Scientist: The target is a DUF3793 domain-containing protein from Bacillota.

Target sequence: MSKEQRLFEEYLAYHCAPALKKYKLANMFHIPRTAIPCVDSLIREYNEKFADKHLTFRILQADKPRITIYLYSFEILENVLLDPEIRTFLEQYDYPIHSLSACLDHLDKRMEETDFPHEIGIFLGYPLSDVLGFINNEPCCCMGAWKVYSPKKAEYFKSLFKLFDHVRDQFIYAIENGVRIEQLV

Starting minibinder: MKEITFDEYLEENGDFLTPGRARFLRKLAKRFGLKEEEYEEFFELMQSPLYYVNPKEKRKYYRERRRR

In silico complex, binder last:
Amino acid sequence: MSKEQRLFEEYLAYHCAPALKKYKLANMFHIPRTAIPCVDSLIREYNEKFADKHLTFRILQADKPRITIYLYSFEILENVLLDPEIRTFLEQYDYPIHSLSACLDHLDKRMEETDFPHEIGIFLGYPLSDVLGFINNEPCCCMGAWKVYSPKKAEYFKSLFKLFDHVRDQFIYAIENGVRIEQLV
Amino acid sequence: MKEITFDEYLEENGDFLTPGRARFLRKLAKRFGLKEEEYEEFFELMQSPLYYVNPKEKRKYYRERRRR
Repeated sequence: MSKEQRLFEEYLAYHCAPALKKYKLANMFHIPRTAIPCVDSLIREYNEKFADKHLTFRILQADKPRITIYLYSFEILENVLLDPEIRTFLEQYDYPIHSLSACLDHLDKRMEETDFPHEIGIFLGYPLSDVLGFINNEPCCCMGAWKVYSPKKAEYFKSLFKLFDHVRDQFIYAIENGVRIEQLV
Repeated sequence: MKEITFDEYLEENGDFLTPGRARFLRKLAKRFGLKEEEYEEFFELMQSPLYYVNPKEKRKYYRERRRR
């Protein structure tokens, strides 16, 4: 295993365990470009490894000192983008809603225009109501991987955030002990 | 003369971290040769890759919940 592969899998364990287990639509993280100089071949390799699980890695902000690695479930993201309310919301930000690839190209462009496009929460699997709650500066009900704004759903999401933390710690422990990410998926 | 180490930074800012997470961050900070002015940005990026949660706000929220 190369030094780049080792570092990449350490970042995956730390940042992406929920998405890797498909408990969550997606995760993303920033990594210094200099840490993974052969990032294109690295991403190609991992896309091949996880293709049968329908997990896809996408490079965003490739020209920045810190690049963004976006890991998502293809089928879950497609289903999210078919939701009429989500489509209406994303159209406000000029997303080309007819093609997943075009949507991700547009997200990348949005990230260049602003460091934090608030609609990014849709691409991370946050409920639309929670994305809107954040945008509208409403008081949140609980906080974990994101801020929850629905009191009725707060106990469910608290349990889900505990699951995310648990699987993350399991992945970190496994990687420290030489287990490869593909063995944990 | 009053520069802190990353270990000291974590003691002050990372009390909610599990031992495994703390070990990983310390290893990575050493591997990257982080200087003191880089600690906060590194820590924030590793704690809040999702961008909706301010790292300081999340730490305050988490500490308050632990006390209850």

Colleague: All the structures and shifts in binding we discuss are computed predictions, unconfirmed by measurement.

Scientist: The first mutant changes binder glutamate 41 to glycine. In helix 3, that glutamate lies against the target's Arg66 and forms a salt bridge with it. What happens?

Colleague: The change is predicted to diminish binding greatly, and the binder can no longer be placed reliably. Glycine removes the charge pairing and tends to loosen helices, so either effect could contribute.

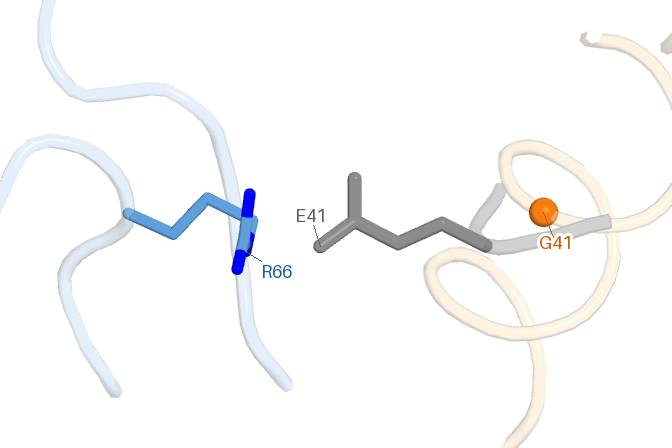
Glutamate 41 to glycine, overlaid on the lead's pose, with the old side chain gray, the new residue orange and target Arg66 blue. Dashes in these pictures mark polar contacts in a single prediction; some don't hold up in repeat predictions, and the text doesn't count them.

Scientist: What about glutamate 41 to aspartate, together with leucine 50 to phenylalanine? The leucine sits in the binder loop after helix 3, touching target Leu124.

Colleague: That mutant comes out far behind in the prediction. Asp41 has no stable partner, Phe50 only grazes target Tyr126, and binder Arg23 loses its salt bridge to target Glu176. Aspartate may be too short to reach Arg66, though the two changes cannot be separated here.

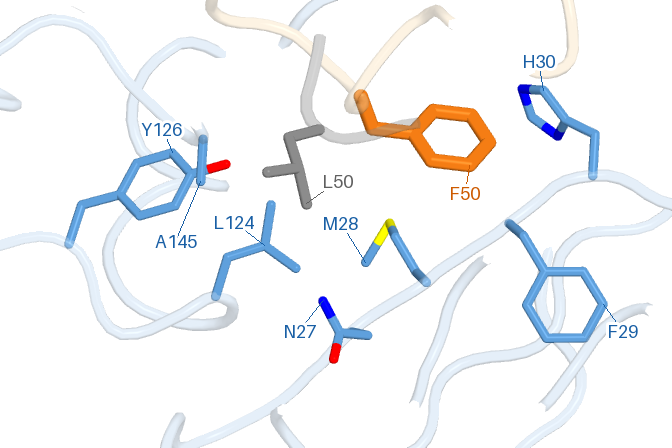
Leucine 50 to phenylalanine, with target Met28, His30, Leu124 and Tyr126.

Scientist: In the same loop, Pro49 rests on the target's His15. How does proline 49 to valine fare?

Colleague: It is much less likely to bind, by the model, and its position on the target is uncertain. Proline restricts the backbone, so it may hold this loop in a shape that valine cannot maintain.

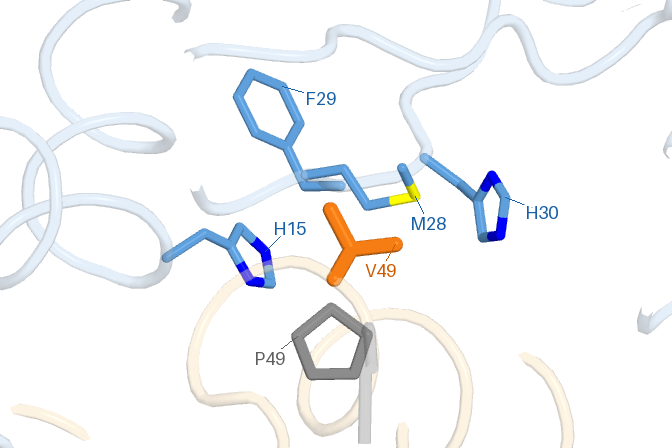
Proline 49 to valine, overlaid on the lead's pose near target His15 and His30.

Scientist: Binder Glu57, in helix 4, touches target Met143 and pairs with target Lys147. Suppose we change glutamate 57 to phenylalanine.

Colleague: That is expected to hurt badly. No dependable bound arrangement emerges. An aromatic ring cannot replace a salt bridge, which suggests that the negative charge beside the lysine matters.

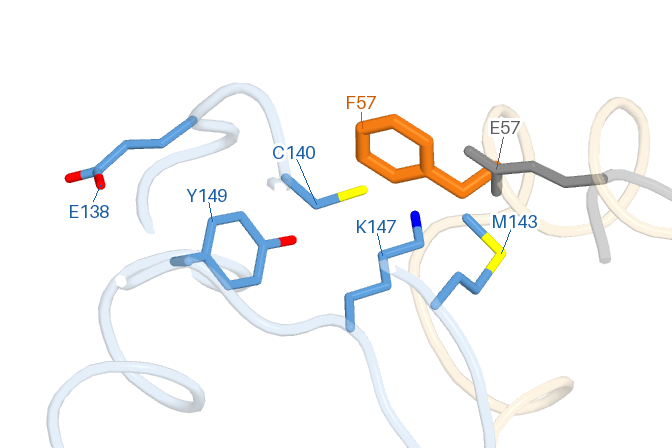
Glutamate 57 to phenylalanine, overlaid on the lead's pose near target Met143 and Lys147.

Scientist: And methionine 46 to tyrosine? From binder helix 3, the methionine nestles against target Tyr11, Tyr14 and His15.

Colleague: The modelled interface deteriorates sharply. Tyr46 touches both target tyrosines, hydrogen bonding to Tyr11 and, through its backbone, to Tyr14. However, it gives up His15, as does binder Pro49, and binder Gln47 loses its hydrogen bond to Tyr14. Accommodating the hydroxyl-bearing ring may displace these neighbours.

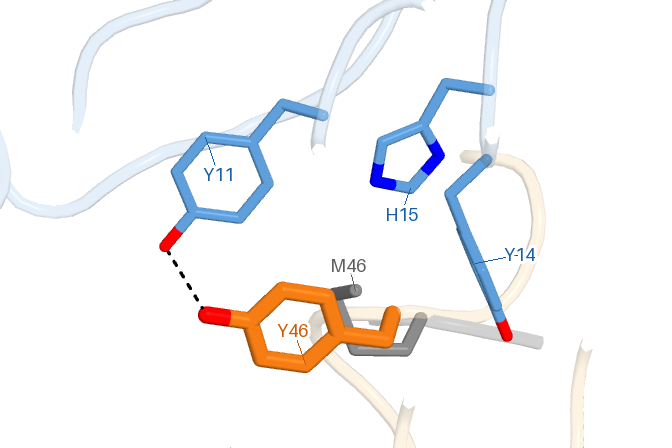
Methionine 46 to tyrosine, with target Tyr11, Tyr14 and His15.

Scientist: Binder Leu25, in helix 2, also leans on target Tyr14. What does leucine 25 to tyrosine do?

Colleague: In the prediction, it falls far behind the current lead. Tyr25 keeps the contact and adds a hydrogen bond to Tyr14, but again binder Gln47 lets go of Tyr14 and binder Pro49 leaves target His15. The new bond seems to come at the expense of the existing arrangement.

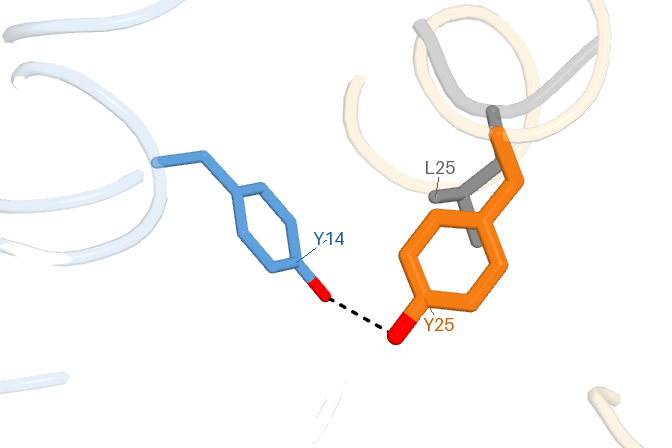
Leucine 25 to tyrosine, beside target Tyr14.

Scientist: Take leucine 50 to phenylalanine with tyrosine 52 to tryptophan, both in the binder loop. Leu50 touches target Leu124, while Tyr52 lies among target Phe116, Tyr126 and Phe134 and hydrogen bonds to the backbone of His118 and Gly121.

Colleague: Predicted binding is about the same, so the starting design remains the current lead. Phe50 meets target Met28 and His30, and Trp52 covers target Gly121, Tyr126, Val131 and Phe134 without those hydrogen bonds. Binder helix 2 gains contacts with target Ile172 and Glu176, while salt bridges to target Asp165 and Arg66 disappear. The gains and losses plausibly cancel.

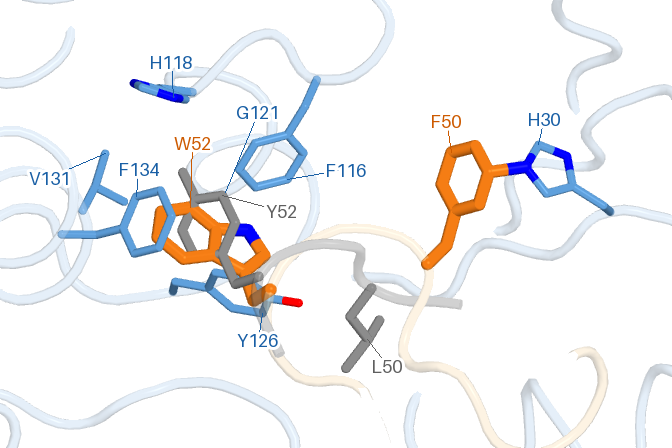
Tyrosine 52 to tryptophan and leucine 50 to phenylalanine, with target His30, Tyr126, Val131 and Phe134.

Scientist: How about methionine 46 to leucine plus tyrosine 51 to valine? Met46 contacts target Tyr11, Tyr14 and His15, and the loop's Tyr51 touches target Phe116 and hydrogen bonds to target His30.

Colleague: This pair is predicted to diminish binding severely. There is no trustworthy placement from which to read contacts. Leucine might fit the aromatic patch poorly, or branched valine might strain the loop.

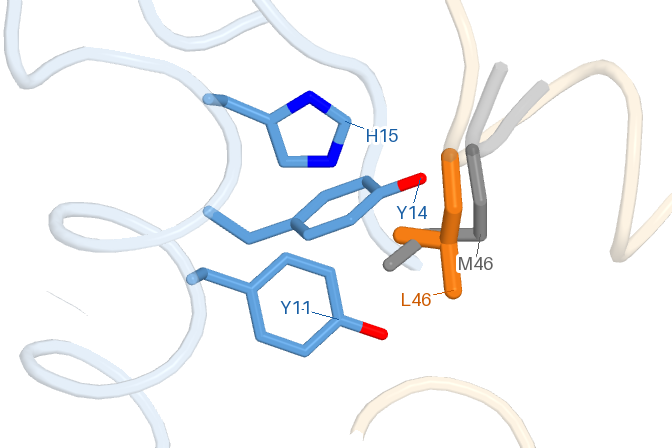
Methionine 46 to leucine, with target Tyr11, Tyr14 and His15.

Scientist: Starting from those same residues and contacts, what about methionine 46 to phenylalanine and tyrosine 51 to glycine?

Colleague: The modelled interface improves, and both changes carry forward in the current lead. Phe46 keeps target Tyr11, Tyr14 and His15, while Gly51 merely brushes target Phe116 and Phe134. Binder Pro49 trades His15 for a backbone hydrogen bond to target His30, and binder Leu50 reaches Phe116. A ring without a hydroxyl may suit the aromatic patch, and glycine may let the loop resettle, but neither can be credited alone.

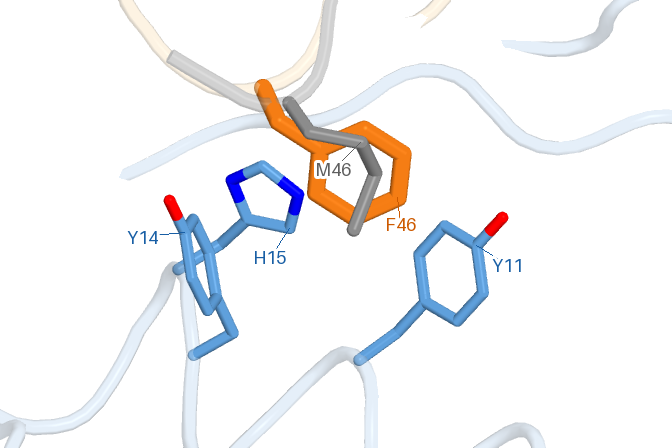
Methionine 46 to phenylalanine, with target Tyr11, Tyr14 and His15.

Scientist: In binder helix 2, consider phenylalanine 24 to arginine and phenylalanine 32 to tyrosine. Phe24 lies on target Glu10 and Tyr14, and Phe32 on target Leu7 and Ala35.

Colleague: By the model, this mutant is far less likely to bind, and it finds no convincing position. Both changes add polarity where the rings provide packing, which may be the cost.

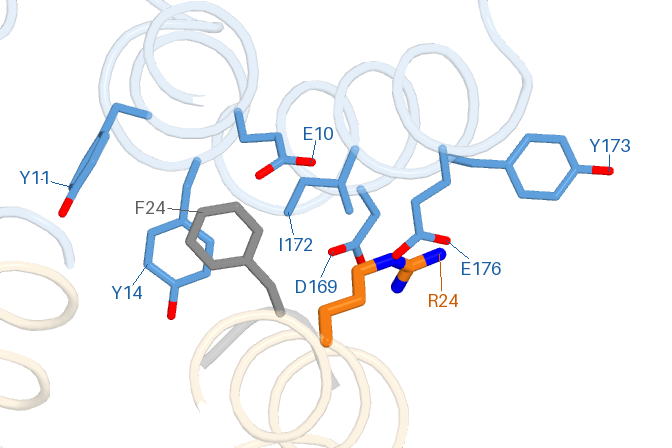
Phenylalanine 24 to arginine, with target Glu10, Tyr14, Ile172 and Glu176.

Scientist: Earlier in that helix come glycine 20 to isoleucine and arginine 21 to tyrosine. Gly20 just skims target Ile172. Arg21 touches target Tyr14 and the like-charged Arg168, forms salt bridges with target Asp165 and Asp169, and hydrogen bonds to Asp165's backbone.

Colleague: Together they are expected to hurt a great deal, leaving the bound geometry unresolved. Tyrosine cannot complement the aspartates' charge, and isoleucine may crowd a tight spot. Either could be responsible.

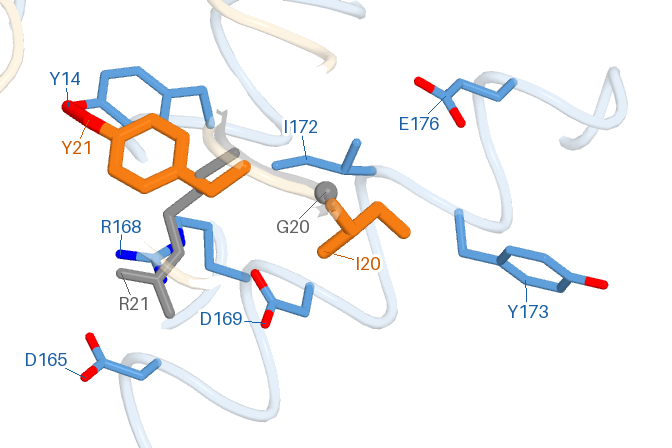
Arginine 21 to tyrosine and glycine 20 to isoleucine, with target Asp165, Arg168, Asp169 and Ile172.

Scientist: In the current lead, Leu50 touches target Met28, Phe116 and Ile120, and Glu57 still pairs with target Lys147. What follows from leucine 50 to lysine with glutamate 57 to leucine?

Colleague: The prediction puts that mutant far behind, with no reliable fit to inspect. It removes the salt bridge, as phenylalanine at 57 does, and also brings a charge toward nonpolar surface. Both are plausible penalties.

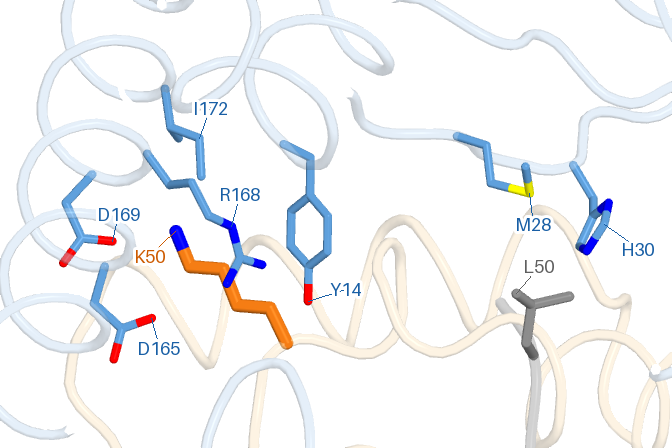
Leucine 50 to lysine, overlaid on the lead's pose, with target Tyr14, Met28 and His30.

Scientist: Then there is threonine 18 to arginine with valine 53 to leucine, both in binder loops. Thr18 touches and hydrogen bonds to target Asp169, and Val53 sits against target Trp146.

Colleague: Binding is predicted to diminish steeply, and the new contacts cannot be trusted. Arginine may be too long to replace threonine's close hydrogen bond, despite its complementary charge, or leucine may fit poorly against the tryptophan.

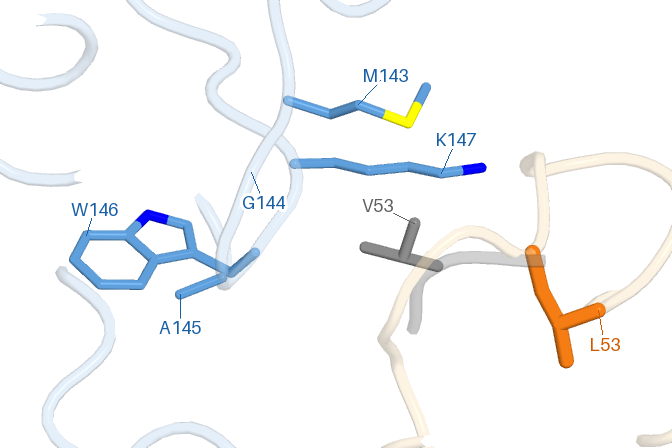
Valine 53 to leucine, with target Met143, Trp146 and Lys147.

Scientist: What of leucine 50 to asparagine alone, replacing the binder side chain that meets target Met28, Phe116 and Ile120?

Colleague: It is predicted to boost binding, and this mutant becomes the current lead. Asn50 touches target Leu124 and hydrogen bonds to target Tyr126. Binder Tyr52 loses target Ile120 and its bond to the Gly121 backbone, and binder Lys27 loses a salt bridge to target Glu10. A compact, neutral side chain with a polar partner apparently outweighs those losses.

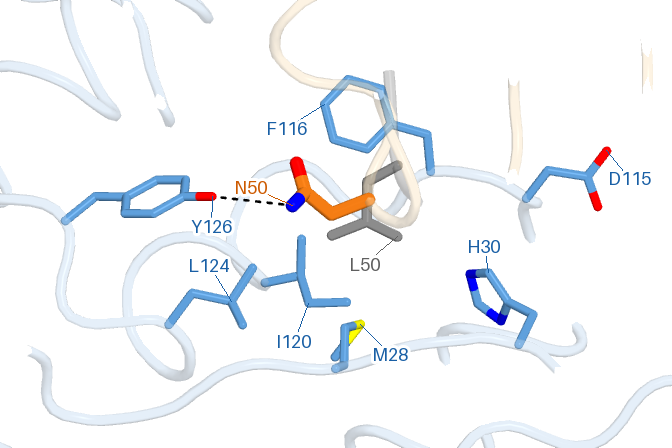
Leucine 50 to asparagine, with target Phe116, Ile120, Leu124 and Tyr126.

Scientist: And tyrosine 52 to asparagine? That binder ring now contacts target Phe116, Gly121, Tyr126 and Phe134, with a hydrogen bond to the His118 backbone.

Colleague: The prediction is essentially level, and the current lead keeps tyrosine. Asn52 retains Tyr126 and Phe134 and hydrogen bonds to the backbone of target Lys147, which may compensate for the smaller packing surface.

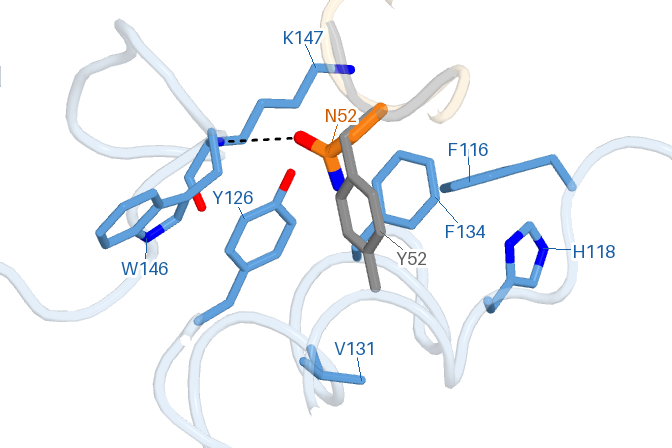
Tyrosine 52 to asparagine, with target Phe116, Tyr126, Phe134 and Lys147.

Scientist: Suppose we combine leucine 25 to phenylalanine with phenylalanine 46 to tyrosine. Both binder residues touch target Tyr14, and Phe46 also meets target Tyr11 and His15.

Colleague: The modelled interface deteriorates greatly, with no well-defined complex. Extra bulk around Tyr14 is a possible cause, consistent with the single tyrosine mutants at 25 and 46, though each change's share is unknown.

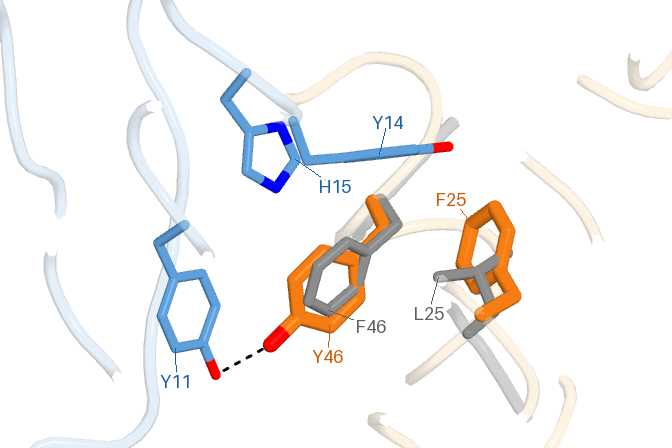
Phenylalanine 46 to tyrosine and leucine 25 to phenylalanine, with target Tyr11, Tyr14 and His15.

Scientist: Which design is best overall?

Colleague: The one carrying methionine 46 to phenylalanine, leucine 50 to asparagine and tyrosine 51 to glycine. It comes out ahead of the start in the prediction, and its interface is modelled with confidence.

Final sequence: MKEITFDEYLEENGDFLTPGRARFLRKLAKRFGLKEEEYEEFFELFQSPNGYVNPKEKRKYYRERRRR

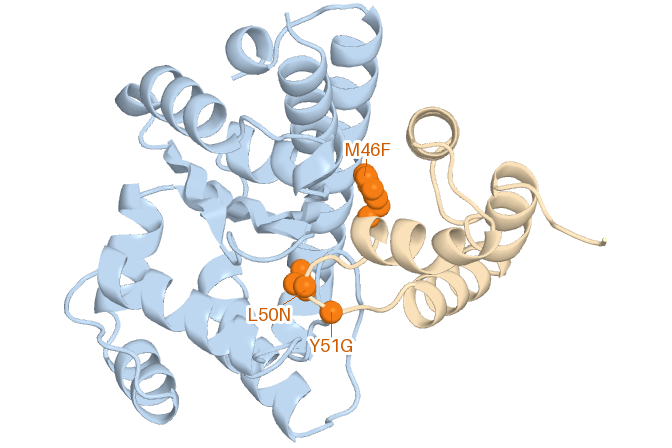
The whole final complex, with the target pale blue, the binder pale orange and side chains that differ from the start as orange spheres.

Scientist: So what does this target want from a binder?

Colleague: The predictions favor nonpolar packing around target Tyr11, Tyr14 and His15, supplied by binder Phe24, Leu25, Leu28 and Phe46. They also favor keeping complementary charges: binder Glu41 with target Arg66, binder Glu57 with target Lys147, and binder Arg21 with target Asp165 and Asp169, supported by binder Thr18's hydrogen bond.

In the binder loop, they favor rigid Pro49, a small neutral hydrogen bonding residue at 50, glycine at 51 and compact Val53. The evidence for Thr18, Arg21, Phe24, Phe46, Gly51 and Val53 comes from paired changes, and Leu28 is untested. Position 52 is more tolerant, with asparagine, or tryptophan alongside Phe50, roughly matching tyrosine against target Tyr126 and Phe134.

The predictions argue against removing those charged side chains, replacing the proline with valine, or putting tyrosine at binder positions 25 or 46, where new hydrogen bonds come with the loss of established contacts.